# Fitting a minibinder to a Lacticaseibacillus glycosyltransferase

The surface covered by the binder is made mostly of loops, with exposed aromatic rings, backbone groups available for hydrogen bonding and a few charged side chains. It belongs to the target, a group 2 family glycosyltransferase from Lacticaseibacillus. The binder is a helical protein of 72 residues.

Target sequence: MAETPLITVVVPTYNLGHYFDDSLASIQAQTYANYEVYLIDDASTDGTAKRVDAAASDERYHVIHFDTHRGVSVARNYGLDRAKGEFVTFVDGDDQLEPDFLSTIADGIAQGPADVITVGYNWGRWFESARAHGNGWQRVSKRAMFDAVRARGDAIGGYVWNKAFRVALLRENKIRYDESLALAEDLLFTTEAVVASDNFWFNPAVMYQKINRPGSTIHSATGEMRRTEQQVRRHMDELGRGL

Starting binder sequence: MLTAAQYSELNHLVNKAARKEALAERGITEDDVPGEDALNQLMIEYMMAAPDPKARVREIIRENPEAREIVQ

Structure prediction before any mutation:
Amino acid sequence: MAETPLITVVVPTYNLGHYFDDSLASIQAQTYANYEVYLIDDASTDGTAKRVDAAASDERYHVIHFDTHRGVSVARNYGLDRAKGEFVTFVDGDDQLEPDFLSTIADGIAQGPADVITVGYNWGRWFESARAHGNGWQRVSKRAMFDAVRARGDAIGGYVWNKAFRVALLRENKIRYDESLALAEDLLFTTEAVVASDNFWFNPAVMYQKINRPGSTIHSATGEMRRTEQQVRRHMDELGRGL
Amino acid sequence: MLTAAQYSELNHLVNKAARKEALAERGITEDDVPGEDALNQLMIEYMMAAPDPKARVREIIRENPEAREIVQ
């Protein structure tokens, strides 16, 4: 009989409109049953808070409303601090999951010793994936994982939402999102987790759908944003010395 | 029929080329774009502005030997 570890899903939300409805539906449609969800409304003002409340009828779903807007890192840390699962994943409240997202994570956990499980994602993908199956799990070395996290647009990437992290590892190493960072907080979190970890599994099957919302405005980076990202990347290089 | 791994690699090759084109069209570099989310949004906006995005994708594949090998 296959082991069914508890997986914690942390979902920060802020002013997501109807995109949240699709995201929630995709979480509710998971074929894997042994999960809990922290839906964290970061003081939405556009009706998202009411949409989040609709999930409360399922005992696996924990709905939290902040009094004031505190930022995505605060929301993610709130859920991480309360995670009861063996593994935790951080899902953005405007994206969509394939039905087998959580079951694929559970399958990755079962491959052997596991600290970080990574699955494939669709962001600007121009082709339908033919089948999610047919790909074996790949053991990834710490060096390869570190390099892949640093590389922009890599199939693994520095993203948190296509990964599940062993909760005990995060807690033993005091790994949390840096709430002072306005940029690259996820990149730093993922890098710290990789450096503290030894056991990485990757399945390139697409299980996570990044949703591009119309009307987003692309802006040039400010000098402060560039300095922040540079500082994070220098810190990543320091963390990776000796790998 | 391609495997999921092959589709993933093909998408990454196409996205890499499309990002380069999107940046070049604006006369900017990756350093001018605040974070990876914004970079990918820029790339999608560029590709969807084409009269026929699917045709542009096929053209990108033809221009990239690695991508061509995957689809053969």
């Amino acid at each position: 009989m296959a082991e069914t570890p508890l997986i914690t899903v942390v979902v920060p939300t802020y002013n997501l409109g109807h995109y949240f409805d699709d995201s929630l539906a995709s979480i509710q449609a998971q074929t894997y049953a042994n999960y809990e969800v922290y839906l964290i409304d970061d003081a939405s003002t556009d009706g998202t808070a009411k949409r989040v409340d609709a999930a409360a009828s399922d005992e696996r779903y924990h709905v939290i409303h902040f009094d004031t807007h505190r930022g995505v890192s605060v929301a993610r840390n709130y859920g991480l601090d309360r995670a009861k699962g063996e593994f935790v994943t951080f899902v953005d409240g405007d994206d969509q999951l394939e039905p087998d997202f959580l079951s694929t994570i559970a399958d990755g956990i079962a491959q052997g010793p596991a600290d970080v499980i990574t699955v494939g994602y669709n962001w600007g993908r121009w082709f339908e994936s033919a089948r999610a199956h047919g790909n074996g799990w790949q053991r990834v070395s710490k060096r390869a994982m570190f390099d892949a996290v640093r590389a922009r647009g890599d199939a693994i990437g520095g993203y948190v939402w296509n990964k599940a992290f062993r909760v005990a590892l995060l807690r033993e190493n005091k790994i949390r999102y840096d709430e002072s960072l306005a940029l690259a907080e996820d990149l730093l979190f993922t890098t710290e987790a990789v450096v503290a970890s030894d056991n990485f599994w990757f399945n390139p099957a697409v299980m996570y759908q990044k949703i591009n919302r119309p009307g987003s405005t692309i802006h040039s980076a400010t000098g402060e944003m560039r300095r922040t990202e540079q500082q994070v990347r220098r810190h990543m290089d320091e963390l990776g010395r000796g790998l | 029929m391609l495997t999921a791994a092959q589709y993933s690699e093909l998408n990454h090759l196409v996205n890499k080329a499309a990002r380069k084109e999107a940046l070049a069209e604006r006369g900017i570099t990756e350093d001018d774009v605040p974070g990876e989310d914004a970079l990918n949004q820029l790339m999608i906006e560029y590709m969807m502005a084409a009269p026929d995005p699917k045709a542009r994708v096929r053209e990108i594949i033809r221009e990239n030997p690695e991508a061509r090998e995957i689809v053969q």

All structures and changes in binding here come from a computer model's assessment of each interface, not from measurement. Each design is built from and compared with the template, the best binder so far. Replacements are always in the binder.

## The binder's loop and its flanking helices

Q: What does P34->A do in the loop between helices 1 and 2?

A: It is predicted to leave the complex about as stable as before. Proline rests against the target's S220, A221 and M225. Alanine keeps the latter two and adds a hydrogen bond between its backbone and that of target H219, which may offset the loss of the ring. The template keeps proline.

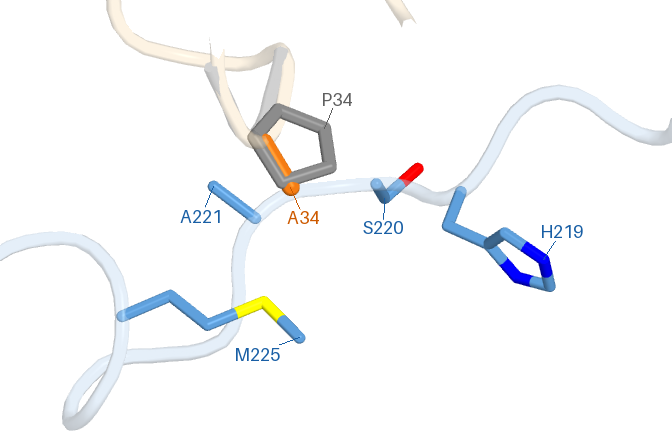
P34->A is shown with the old side chain in gray, the new in orange, and target H219, S220, A221 and M225 in blue. Dashes in these pictures mark polar contacts in a single prediction; the text goes by what most predictions agree on, which may be fewer bonds.

Q: How does V33->A in the loop fare together with D37->E, N40->F and E45->D in helix 2?

A: This design is predicted to destabilize the complex greatly and is dropped. In the template, D37 and N40 lie against target W123, E45 meets target I218, and V33 grazes target A221. The variant cannot be placed reliably. A bulky phenylalanine might crowd the tryptophan, but no single replacement can be blamed.

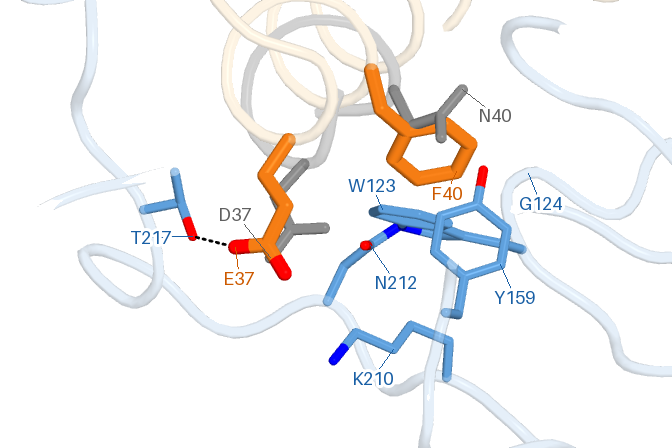
D37->E and N40->F appear with target W123, Y159, K210 and N212.

Q: What about Y7->L in helix 1?

A: Predicted stability hardly moves, so tyrosine stays. Its ring leans on target F127, whereas leucine only brushes that residue and the nearby S129 and A130. The ring therefore seems dispensable here.

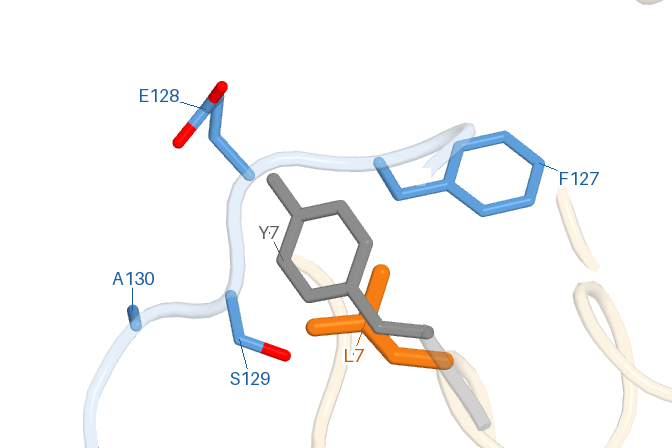
Y7->L is shown beside target F127, E128, S129 and A130.

Q: What follows from N15->E, further along helix 1?

A: The replacement is predicted to destabilize the complex and is not kept. Asparagine hydrogen-bonds to the target's W126 and to its backbone at W123. Glutamate retains the W126 bond but loses the backbone one, plausibly because a carboxylate cannot donate a hydrogen bond as an amide can. Binder V14, D37 and I44 also lose packing.

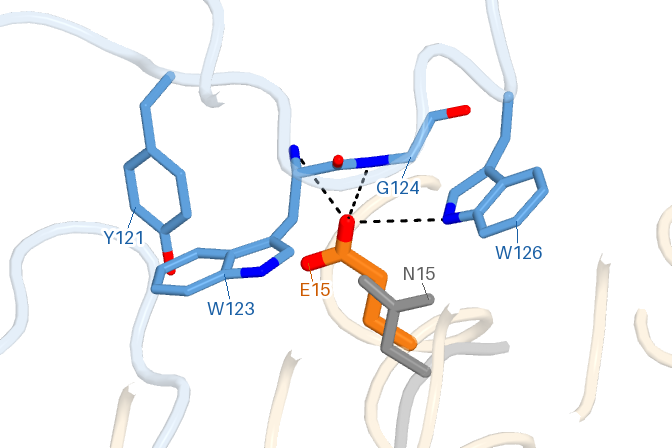
N15->E is shown among target Y121, W123, G124 and W126.

Q: What does the loop replacement V33->A do alone?

A: A less stable complex is predicted, and valine remains. Valine only skims target A221, while alanine makes a hydrogen bond through its backbone to target R226. However, binder D32 loses its backbone bond to target A221, and binder P34 loses its packing against target A221 and M225. Valine may matter by holding its neighbours in position.

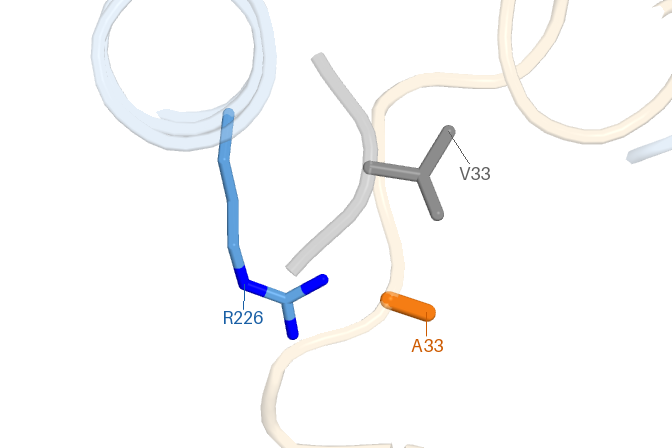
V33->A is shown near target R226, with the old binder laid onto the new pose.

Q: How does helix 1 respond to N15->K?

A: Lysine is predicted to destabilize the complex, so the template is unchanged. No dependable arrangement emerges to show what becomes of asparagine's bonds to target W123 and W126. Since longer side chains of either charge fare worse, a compact, neutral amide appears to suit this site.

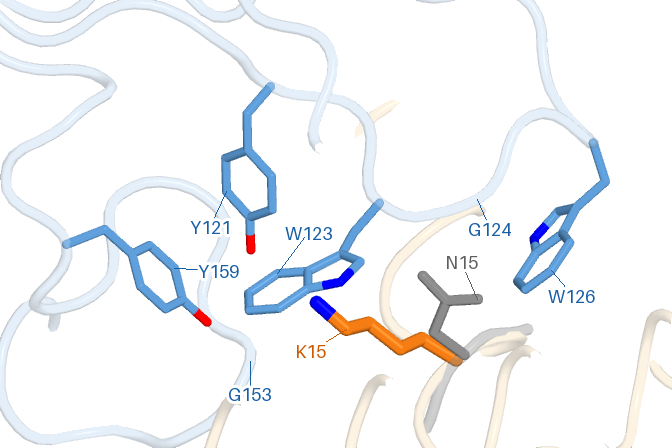
N15->K appears with target W123, W126, G153 and Y159.

## The start of helix 2 and the face of helix 1

Q: What is the effect of E36->D, where helix 2 begins?

A: It is predicted to stabilize the complex, and this design becomes the template. Like glutamate, aspartate sits against target R152 and Y159 and hydrogen-bonds to Y159 and the target's G153 backbone. It also forms a salt bridge with R152, suggesting that the shorter side chain places the same charge more favorably. Binder P34 gains contact with target L183.

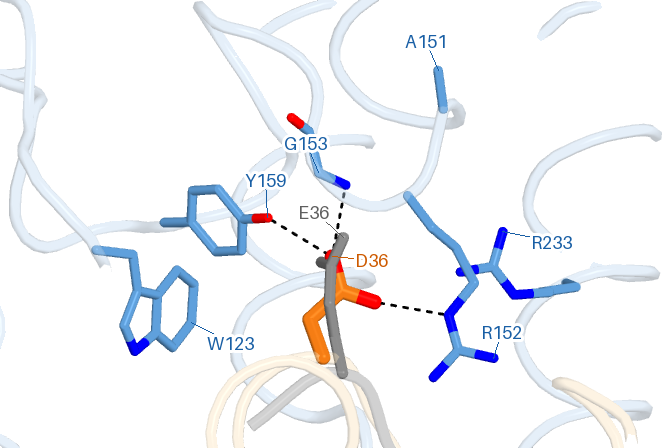
E36->D is shown with target R152, G153 and Y159.

Q: What happens with N11->M in helix 1?

A: The prediction is a more stable complex, and methionine joins D36 in the template. Asparagine lies against target F127 alone, while methionine also reaches target Y121 and N122. Its flexible, nonpolar chain probably covers this aromatic patch better. Elsewhere, binder Y7 gains a hydrogen bond to the target's E128 backbone, binder I44 trades target W123 for W126, and binder V14 and I61 lose some packing.

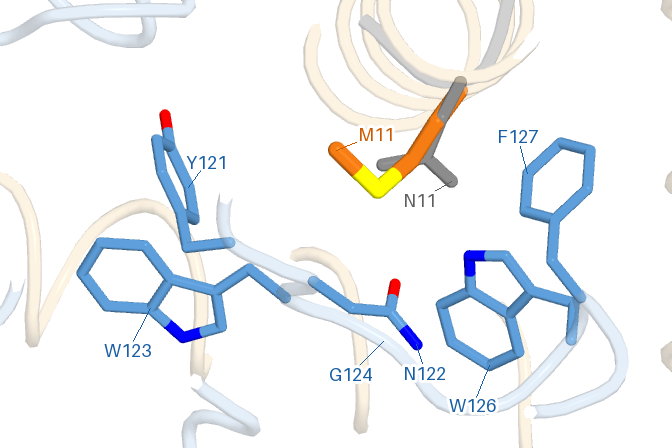
N11->M is shown beside target Y121, N122 and F127.

Q: How does S8->N, a turn earlier in the helix, compare?

A: It is predicted neither to stabilize nor to destabilize the complex, and serine stays. Serine makes glancing contact with target A155 and P204. Asparagine settles against P204 and hydrogen-bonds to its backbone, but binder A4 loses that proline and binder Y7 loses its bond to target E128. These changes may cancel.

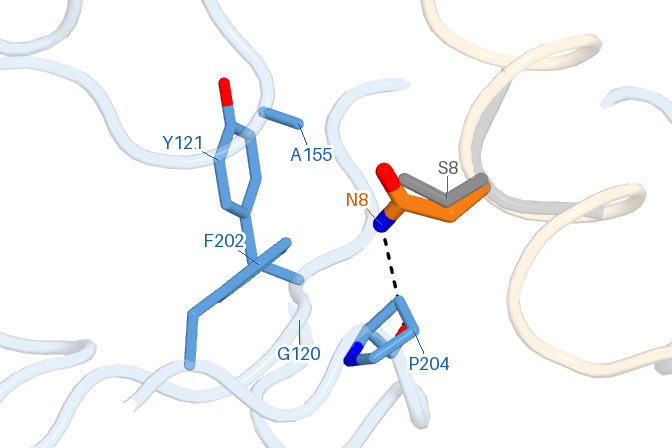
S8->N appears with target Y121, A155 and P204.

Q: And Y7->R, next door?

A: Modelled stability is essentially unchanged, so the template keeps tyrosine. The ring contacts target F127, A132 and V206, and tyrosine also bonds to the target's E128 backbone. Arginine rests only on target A130, and binder A4 loses contacts too. As with leucine, the position seems tolerant.

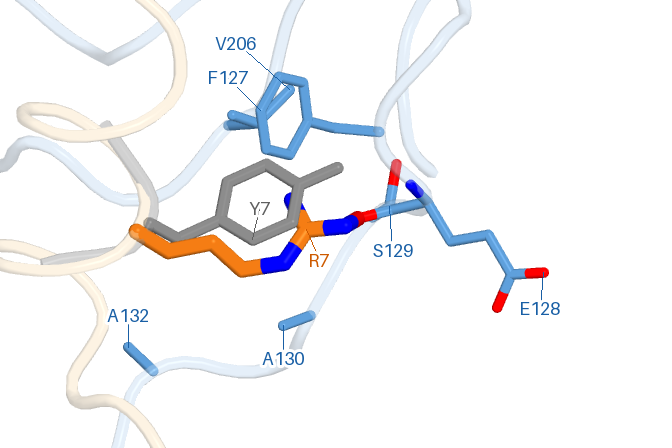
Y7->R is shown with target F127, E128, A130, A132 and V206.

Q: What does M1->E do at the binder's N-terminus?

A: No appreciable change in stability is predicted, and it is not adopted. Methionine lies against target H133, whereas glutamate finds no lasting partner, and binder A4 picks up target A132. The terminal contact probably contributes little.

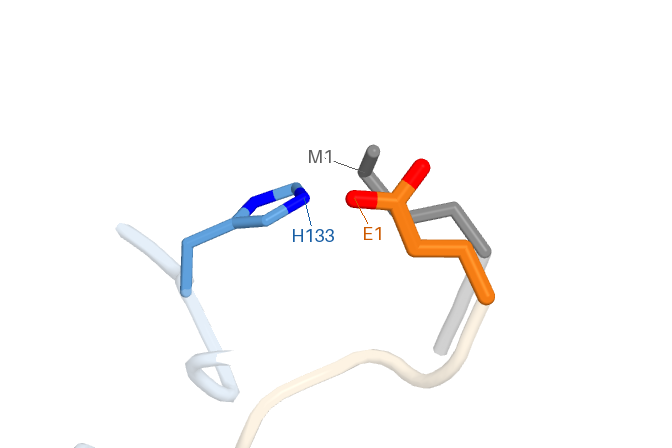
M1->E is shown next to target H133.

## Across the loop and helices

Q: What comes of combining E30->S and G35->Q in the loop with D37->E and N40->A in helix 2?

A: The set is predicted to destabilize the complex severely and is discarded. The template's E30 and G35 use their backbones to hydrogen-bond to target R152, with G35 also reaching target E229, while its D37 and N40 meet target W123. The variant's placement is too uncertain to read contacts from. Losing glycine may strain the loop, or the helix replacements may spoil the fit around the tryptophan, but these effects cannot be separated.

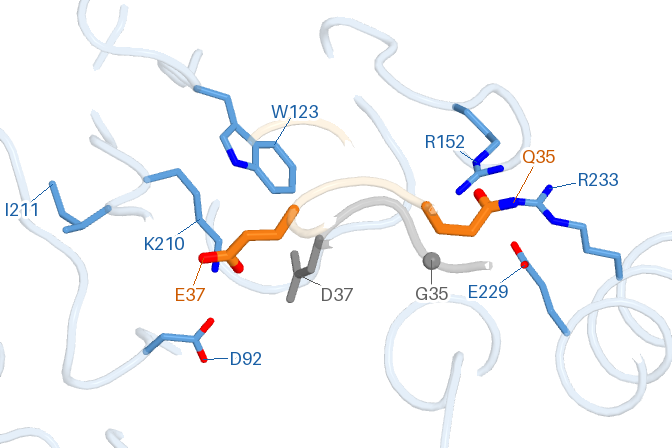
D37->E and G35->Q are shown near target W123, R152 and E229, with the variant laid onto the template's pose.

Q: What comes of combining Y7->R and S8->N in helix 1, A38->L in helix 2 and A55->E in helix 3?

A: Together they are predicted to stabilize the complex, and all four enter the template. Where alanine only grazes target I218, leucine lies along target S216, T217 and I218. Binder R7 meets target A130 and preserves the bond to the E128 backbone, and binder N8 bonds to the backbone of target P204. Position 55 has no steady contact before or after, and binder A4 and H12 lose some packing.

Because Y7->R and S8->N each make little difference alone, the surface buried by leucine is a plausible explanation, although no design isolates it.

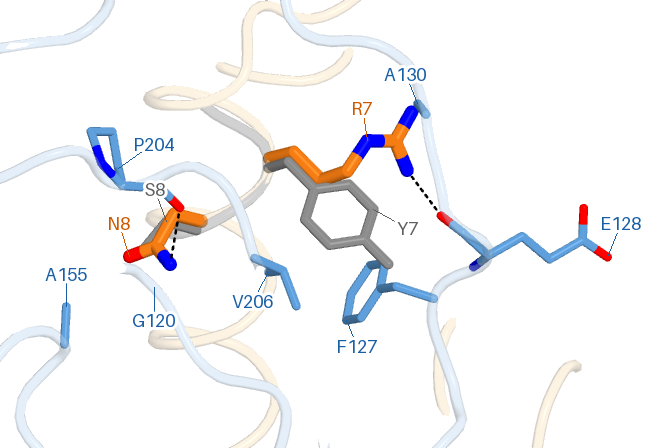
Y7->R and S8->N appear with target F127, E128, A130 and P204.

Q: How do A4->M, A5->L and L10->I in helix 1 fare alongside D36->S in helix 2?

A: A large destabilization is predicted, and none is carried forward. Methionine extends position 4 from target A205 to H133, G134 and P204, but binder positions 5 and 10 loosen their hold on target P204 and F127, respectively. Serine gives up aspartate's salt bridge to target R152 and its hydrogen bonds to target G153 and Y159. Losing that network is a likely cause, though the other replacements may contribute.

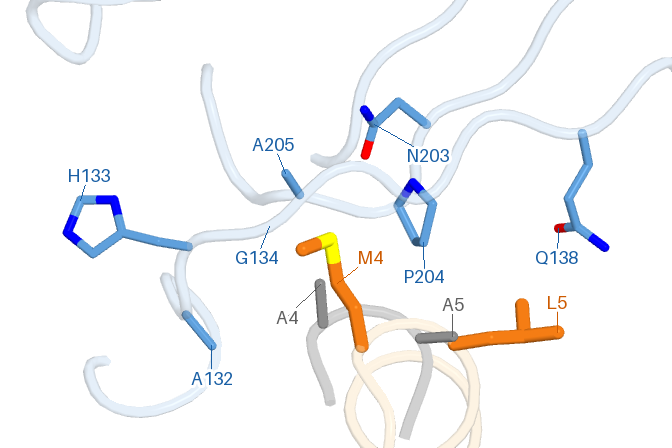
A4->M and A5->L are shown with target H133, G134, Q138, P204 and A205.

Q: What is the effect of D32->E in the loop?

A: The complex is predicted to be about equally stable, so aspartate stays. Either acid only brushes target I218 and R226. Binder E30 gains packing against target R152, while binder D36 comes near the like-charged target E229, and these shifts may balance.

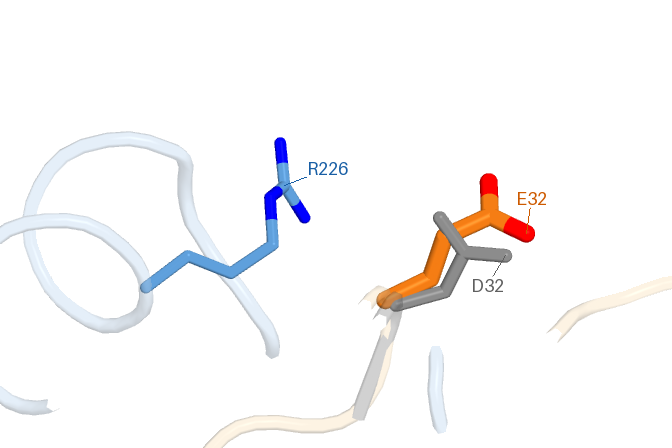
D32->E is shown near target R226.

Q: What does the N-terminal replacement M1->E do on the current template?

A: Predicted stability again holds level, and methionine is retained. Here it makes only faint contact with target H133 and glutamate makes none that persists, so there seems little to lose.

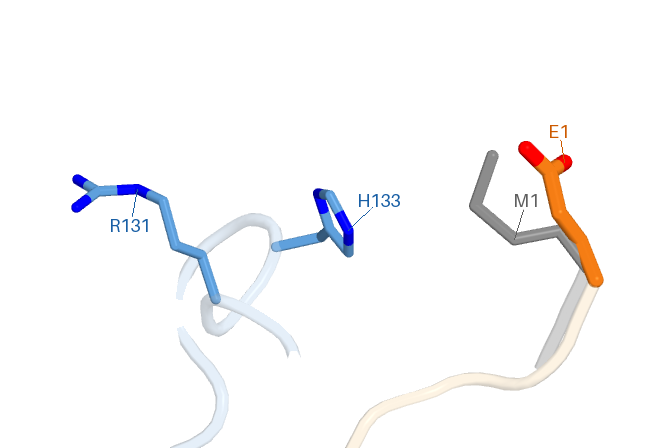
M1->E appears with target R131 and H133.

## The whole interface

The best design overall carries Y7->R, S8->N, N11->M, E36->D, A38->L and A55->E, which together are predicted to stabilize the complex greatly relative to the start.

Final binder sequence: MLTAAQRNELMHLVNKAARKEALAERGITEDDVPGDDLLNQLMIEYMMAAPDPKERVREIIRENPEAREIVQ

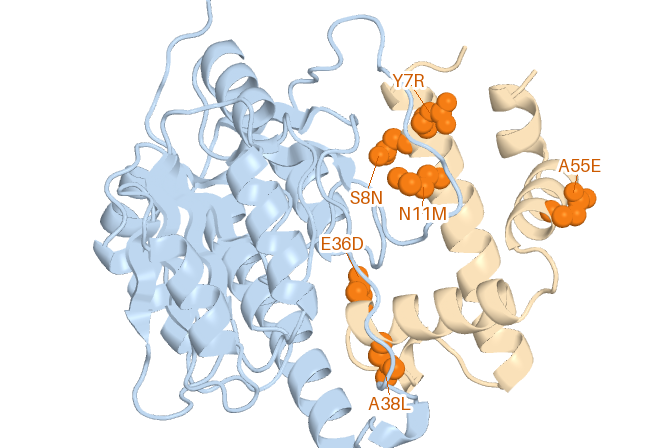
The final complex is shown with the target in pale blue, the binder in pale orange, and side chains that differ from the start as orange spheres.

The predictions favor a short acid at binder position 36, engaging target R152, G153 and Y159, and a neutral amide at 15, bonding to target W123 and W126. Around these polar anchors they favor nonpolar coverage: methionine at 11 against target N122 and F127 and, less certainly, leucine at 38 along target S216 to I218. Binder positions 1, 7, 8, 32 and 34 tolerate the replacements tried.

The predictions argue against long, charged side chains at 15 and against shrinking binder V33 to alanine. With evidence only from combined replacements, they also favor keeping the binder's G35, its charge at 36, and the D37 and N40 side chains that meet target W123.